# Side-chain swaps in a nanobody against a GIY-YIG nuclease family protein

The target is a GIY-YIG nuclease family protein from Pseudomonadota, possibly a single domain of it.

Target sequence: MSSRRESRRAAPACFYILGDPYSRFDACKIGITNRLENRLKTVYCDHNRHDYLPDGFTVFALYMLPNWQQAEELERAVLRYFADHKKWNRSLGWLALKPGMVDVSIDVIADYLGLAWAQVDFPYARWHGTGHVAAWRQAGVPG

Starting nanobody sequence: EVQLVESGGGLVQAGGSLRLSCVASGINVRFSKLAWYRQPPGNERDWVATIGLIRTRYADSVKGRFTVSRDNAKNTLYLQMNSLEPEDTATYYCWDNVNRIWGQGTLVTVSS

Predicted starting complex, target first:
């Protein structure tokens, strides 16, 4: 019955870290998605984005996971690992850390969990579909 | 203040080897995620390798030929390049992902 949902959850998903383009704030947004461009549009319009990343954001780091379940496992573990840095306790995925502090920990957390992952390595860009969208598609990033 | 300074570039024949160095200050290489990129003449900057806390990863084009390592005592990142090909000709840059800092680069020229 939920074959469309099952198909999307079986497809690769990504774990993202968004941060200020100029690294000025101890704030970042983490999350998972199988539709990156749509997700970035949603985050850009989010009320919390205006508060925490007032000048917009860049995709600081991007990790590919084989399926939604493994992406969820990574997201949960990262949120637990950085639990003391959550903004306002209930702001899912908003952390009071520079994005690089989260990024440097991903290989430790993901390998501890036994997750299959690959990092998408590209120069960062501001959101709004710069040339990095093409690089994302070449690297197999969904969306 | 974070600073990265690359060295070790030069002219080398195809099939040869070079070791590049990236001396860091203002960060501790032991606890950093650092990368090598290269920019071929007239082209965009391409990813070469990344050394994280646990894993080191390489672009497919350099796997088996290039090795990244660090010397924590000298606060230095190395790129050992073997079996060099003319297509490896580029300016090589060290990158600190956390601070978003590039080094000035070192030129490697591989002649046939």

The target site combines a helical surface, where acidic Asp103, Asp107 and Asp111 lie beside nonpolar Val104 and Val108, with strand residues Phe60 and Tyr63 and loop residues Trp117, Gln119, Asp121 and Tyr124. Numbering is sequential along each chain, rather than by an antibody scheme, and CDR1 to CDR3 are the nanobody's binding loops.

All structures and binding changes here are computed predictions, unconfirmed by measurement.

## F31S

This CDR1 swap is computed to be strongly unfavorable relative to the starting design. Binder Phe31 only grazes target Val104, yet the serine variant has no reliable predicted placement. The contacts do not explain this; perhaps the ring supports its own loop.

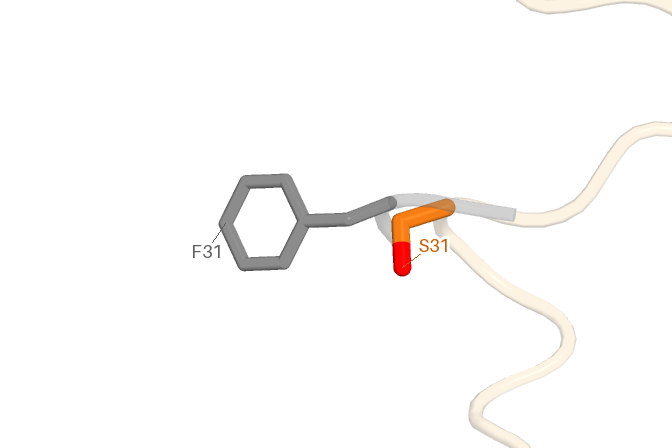
F31S in close-up, with the old side chain gray and the new one orange; target residues, blue in other close-ups, are too distant to appear. In every panel, a dashed line is a polar contact in that particular model; the text goes by what most predictions agree on, which may be fewer bonds.

## I54V+W95E

Together, these swaps are computed to be favorable. In CDR2, Val54 keeps isoleucine's backbone hydrogen bond to target Asp107 and its packing against Asp107 and Val108. In CDR3, Trp95 hardly reaches target Tyr124, whereas Glu95 packs against it and forms a hydrogen bond, as suits a carboxylate near a hydroxyl.

Binder Tyr37 also engages Tyr124, and binder Val98 meets target Met101. Neither swap can be credited alone, and both enter the best design so far.

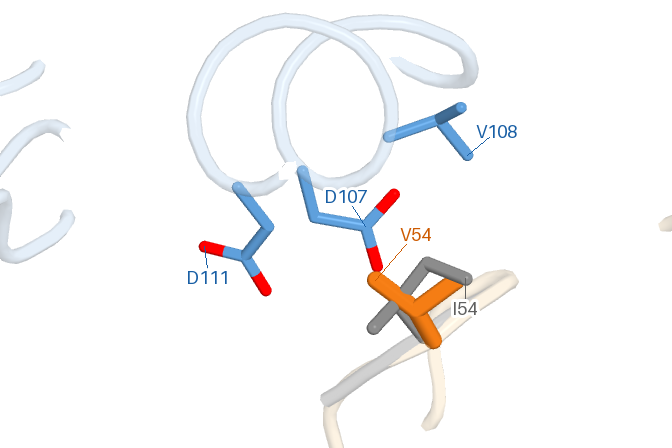
I54V beside target Asp107, Val108 and Asp111.

## S32L

Leucine at this CDR1 position is computed to be strongly unfavorable. Binder Ser32 has only marginal contact with target Val104, and the variant yields no dependable complex. The larger side chain may disturb the loop, and serine stays.

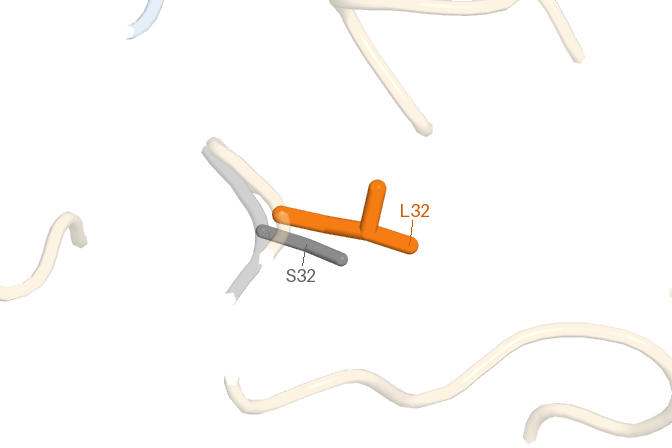
S32L overlaid on the earlier pose, with no target residue near enough to draw.

## K33R+V54S

The pair is computed to be strongly unfavorable and is dropped. Lys33 in CDR1 forms a salt bridge with target Asp103 and hydrogen bonds to Tyr63 and Gln119, while binder Val54 rests against the target helix. With no credible placement for the variant, either swap could be responsible.

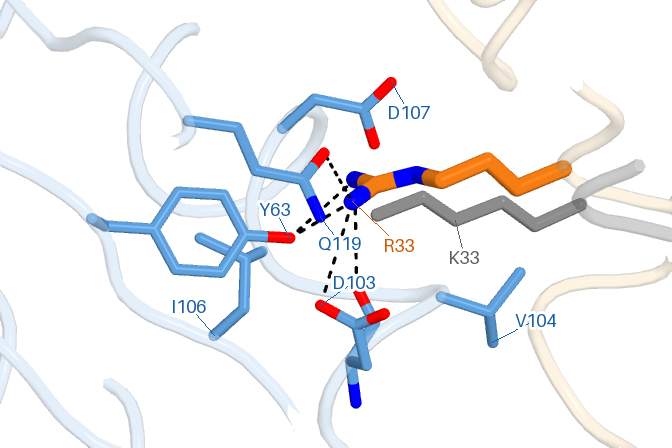
K33R among target Tyr63, Asp103, Val104 and Gln119.

## V54H

Histidine is computed to be strongly unfavorable, so valine remains. Binder Val54 lies against target Asp107 and Val108, while the variant's position is uncertain. A polar ring may fit this surface less well than a branched aliphatic group.

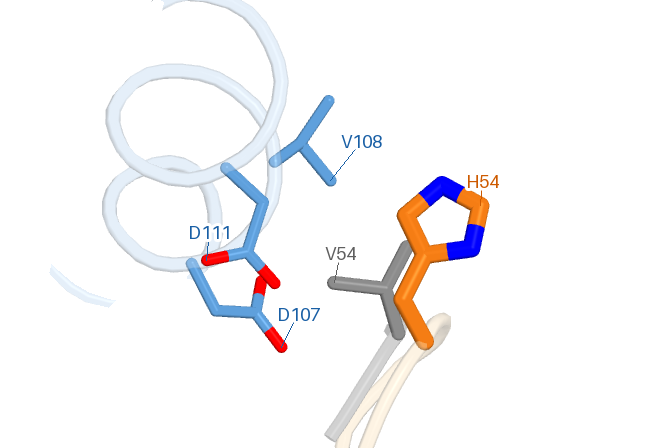
V54H overlaid on the earlier pose, near target Asp107, Val108 and Asp111.

## N97F

In CDR3, this swap is computed to be strongly unfavorable and is discarded. Binder Asn97 packs against target Phe60 and Asp103 and hydrogen-bonds to the latter. Phenylalanine gives no reliable complex, possibly because its ring crowds this space.

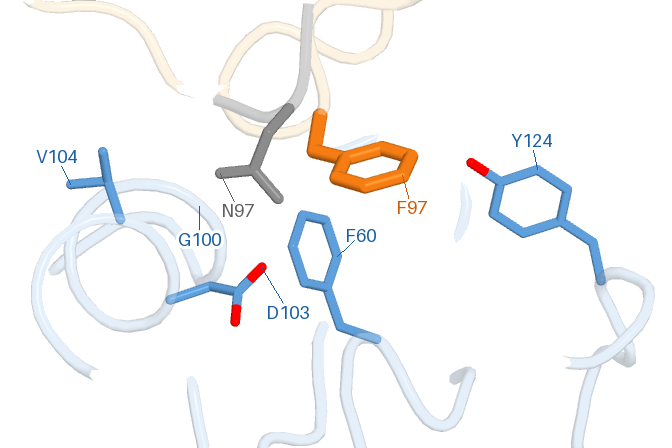
N97F overlaid on the earlier pose, near target Phe60, Asp103 and Tyr124.

## K33R

Alone, K33R is computed to be strongly unfavorable, and lysine stays. Arginine preserves the charge, but the variant cannot be placed with confidence. Lysine's compact ammonium group probably fits among target Tyr63, Asp103 and Gln119 in a way that a broad guanidinium group cannot.

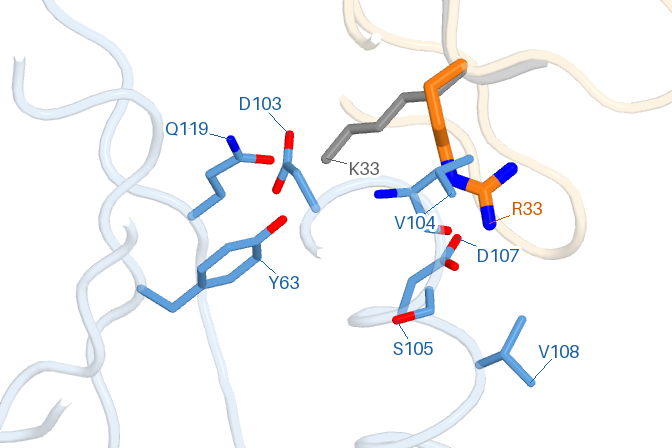
K33R overlaid on the earlier pose, among target Tyr63, Asp103 and Gln119.

## R57K

This CDR2 variant is computed to be strongly unfavorable and is set aside. Binder Arg57 hydrogen-bonds to target Gln119 and forms a salt bridge with Asp121. Lysine leaves the complex uncertain, suggesting that engaging both takes arginine's reach and multiple donors.

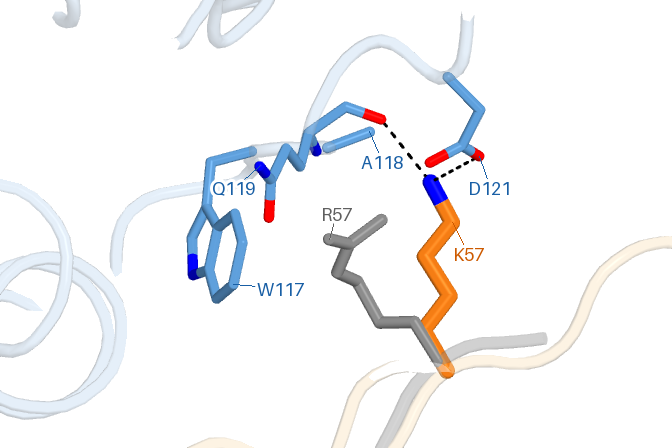
R57K beside target Trp117, Gln119 and Asp121.

## R55K+R57V

Replacing both CDR2 arginines is computed to be strongly unfavorable, and neither swap is kept. Binder Arg55 pairs with target Asp111 and leans on Trp117. The variant has no trustworthy placement. Valine cannot reproduce Arg57's salt bridge, a plausible cause that this pair does not isolate.

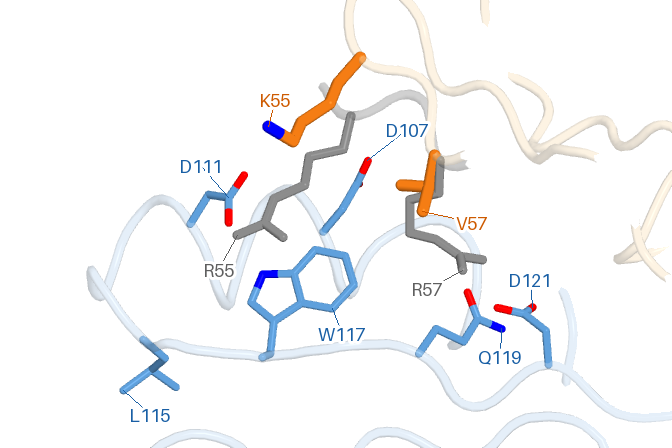
R55K+R57V overlaid on the earlier pose, near target Asp111, Trp117, Gln119 and Asp121.

## R55S

Serine is computed to be favorable and joins the best design so far. Binder Ser55 gives up the salt bridge to target Asp111 but retains the Trp117 contact and the backbone hydrogen bond to Asp107. It adds packing and further hydrogen bonding with Asp107, while binder Tyr37 loses its hold on target Tyr124.

A short hydroxyl side chain may gain more here than a flexible arginine does from a salt bridge that competes with water.

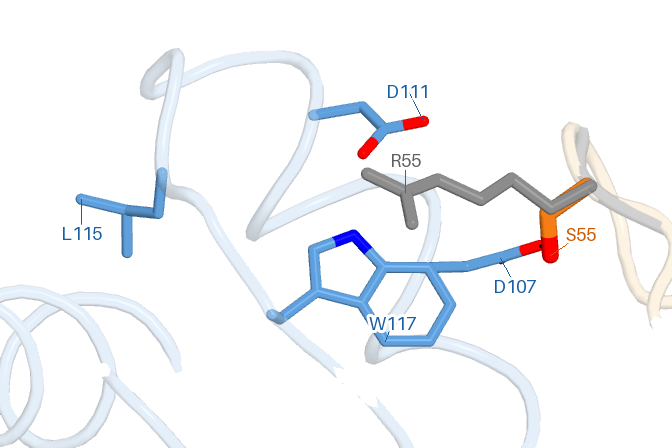
R55S beside target Asp107, Asp111 and Trp117.

## R100L

This CDR3 swap is computed to be about neutral, so arginine stays. Binder Arg100 hydrogen-bonds to target Tyr124 and the Phe60 backbone, packing against both residues. Leucine instead lies against target Tyr22, Ser23 and Phe60, and this packing may offset the lost bonds.

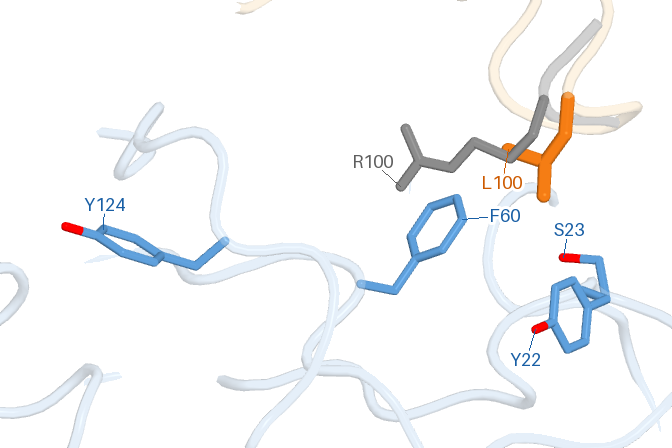
R100L among target Tyr22, Ser23, Phe60 and Tyr124.

## N97F with Ser55 present

Phenylalanine is again computed to be strongly unfavorable and is rejected. Binder Asn97 still contacts target Phe60 and Asp103, and the variant again lacks a dependable complex. The CDR2 change apparently does nothing to accommodate the ring.

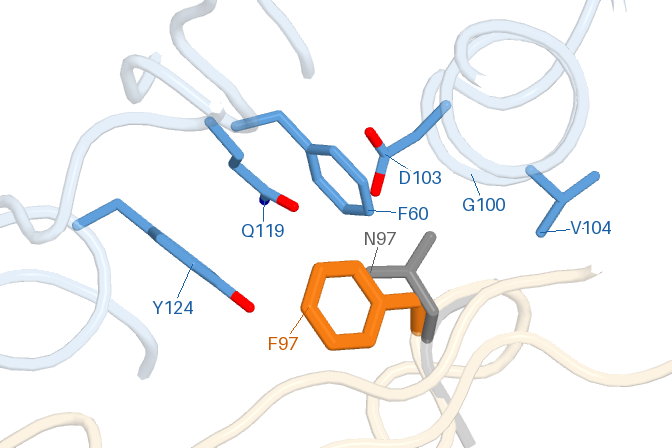
N97F beside target Phe60, Asp103, Gln119 and Tyr124.

## G52Q

Adding a side chain at this CDR2 position is computed to be strongly unfavorable. Binder Gly52 just brushes target Asp107, and glutamine leaves the binding mode unresolved. Glycine, which is retained, may allow a close approach or a particular backbone turn.

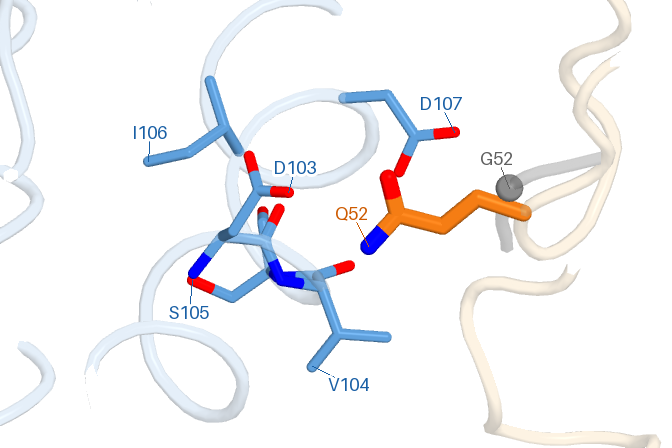
G52Q overlaid on the earlier pose, near target Asp103, Val104 and Asp107.

## N97S

This variant is computed to be favorable and becomes the best design so far. Binder Ser97 loses asparagine's hydrogen bond to target Asp103 and scarcely contacts Phe60. Elsewhere, binder Arg57 gains packing against target Trp117, and binder Val98 trades target Met101 for Val104.

A smaller residue may let its neighbors settle better. Since serine also forgoes the hydrogen bond, bulk is the likelier problem with phenylalanine.

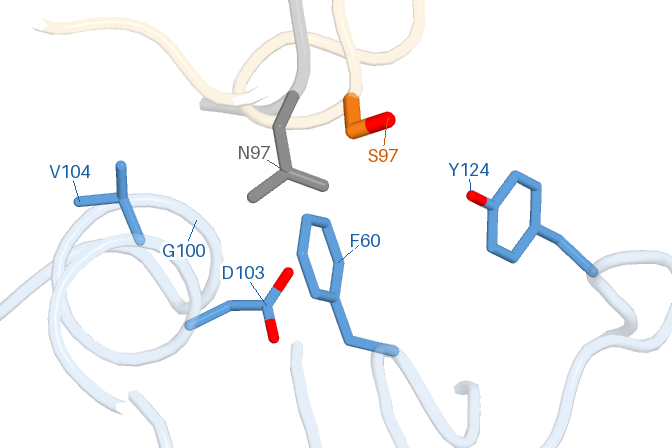
N97S beside target Phe60, Asp103 and Val104.

## S32L with Ser55 and Ser97 present

In this setting, leucine is computed to be unfavorable, though less severely than before, and is not kept. Like serine, it only skims target Val104. Binder Lys33 loses its packing against Val104, which may outweigh a new hydrogen bond from binder Arg57 to the target Gln119 backbone.

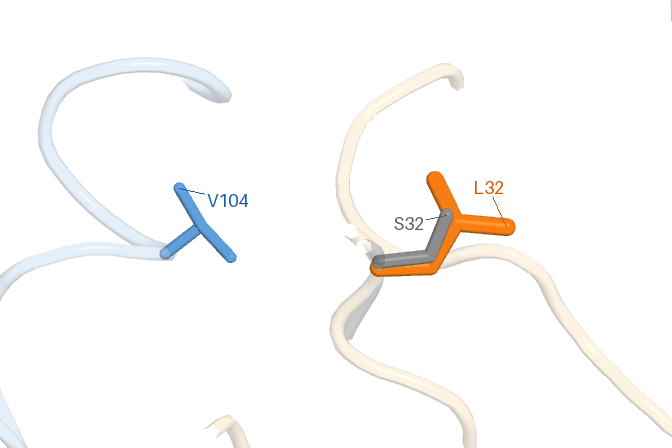
S32L near target Val104.

## S97F+R100T

These CDR3 swaps are computed to be strongly unfavorable and are dropped. Binder Ser97 sits at the edge of target Phe60, and binder Arg100 engages Phe60 and Tyr124, but the variant has no reliable placement. Crowding at position 97 would fit the earlier results, although threonine may contribute.

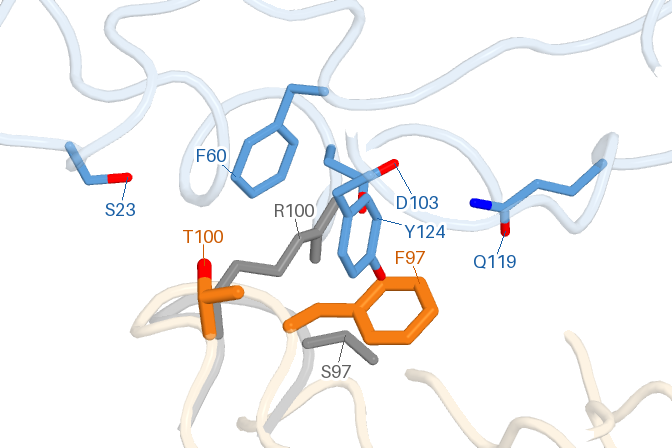
S97F+R100T overlaid on the earlier pose, near target Ser23, Phe60, Asp103 and Tyr124.

## E95W+R100T

The combination is computed to be roughly neutral and is not adopted. Binder Glu95 by now makes little contact with target Tyr124, and tryptophan packs against Phe60 instead. Binder Thr100 loses arginine's hydrogen bonds but forms one to target Ser23 and still touches Phe60. Binder Ser97 gains a hydrogen bond to target Asp103, while binder Val98 leaves target Gly100. These changes appear to balance.

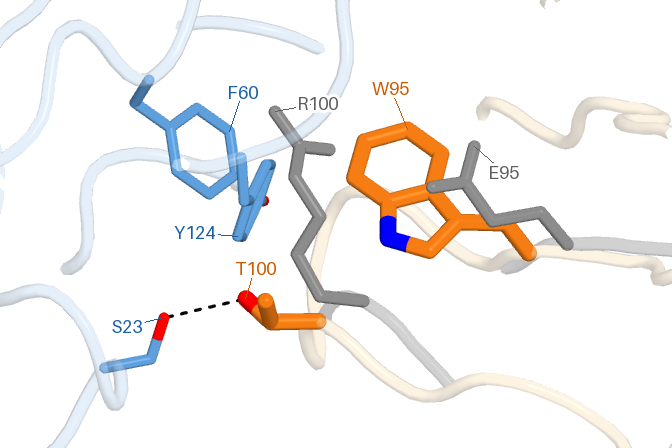
E95W+R100T beside target Ser23, Phe60 and Tyr124.

## V54I

Restoring isoleucine is computed to make little difference, so valine stays. Both residues make the backbone hydrogen bond to target Asp107 and lie against Asp107, Val108 and Asp111. This suggests that W95E drove the earlier paired gain, although the surrounding sequence has since changed.

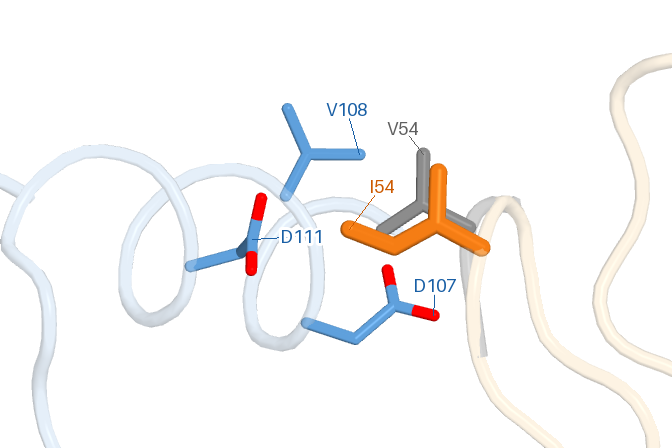
V54I beside target Asp107, Val108 and Asp111.

## The final design and what the target wants

The best design overall carries I54V+R55S+W95E+N97S. It is computed to be strongly favorable relative to the start, with moderate confidence in the predicted interface.

Final sequence: EVQLVESGGGLVQAGGSLRLSCVASGINVRFSKLAWYRQPPGNERDWVATIGLVSTRYADSVKGRFTVSRDNAKNTLYLQMNSLEPEDTATYYCEDSVNRIWGQGTLVTVSS

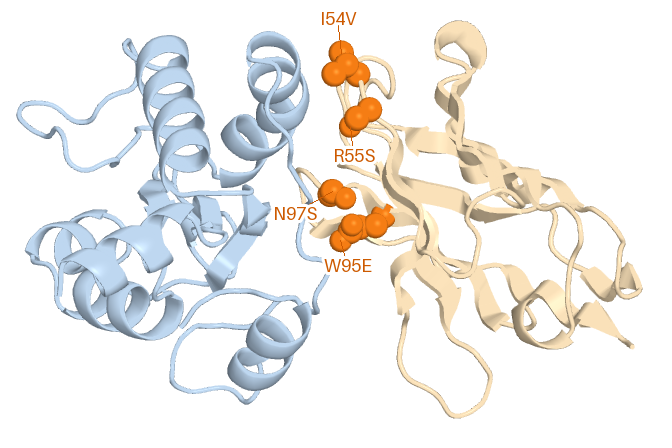
The whole final complex, with the target pale blue, the binder pale orange and side chains that differ from the start as orange spheres.

The predictions favor specific positive side chains on the binder: Lys33 for target Asp103, Tyr63 and Gln119, and Arg57 for target Gln119 and Asp121. Framework Trp47 also rests against Asp121.

Along the target helix, the modelled CDR2 backbone hydrogen-bonds to Asp107, while binder Leu53 and either valine or isoleucine at 54 supply nonpolar packing. Serine is preferred to arginine at 55. In CDR3, the predictions favor a small residue at 97, with Val98 against target Gly100 and Val104. Binder position 100 is more tolerant, reaching target Phe60 as arginine, leucine or, alongside Trp95, threonine.

The predictions argue against interchanging lysine and arginine at binder positions 33 and 57, adding bulk at 32, 52 or 97, placing histidine at 54, or reducing Phe31 to serine. Matching charge is not enough at this site, and a residue with little target contact can still matter greatly to predicted binding.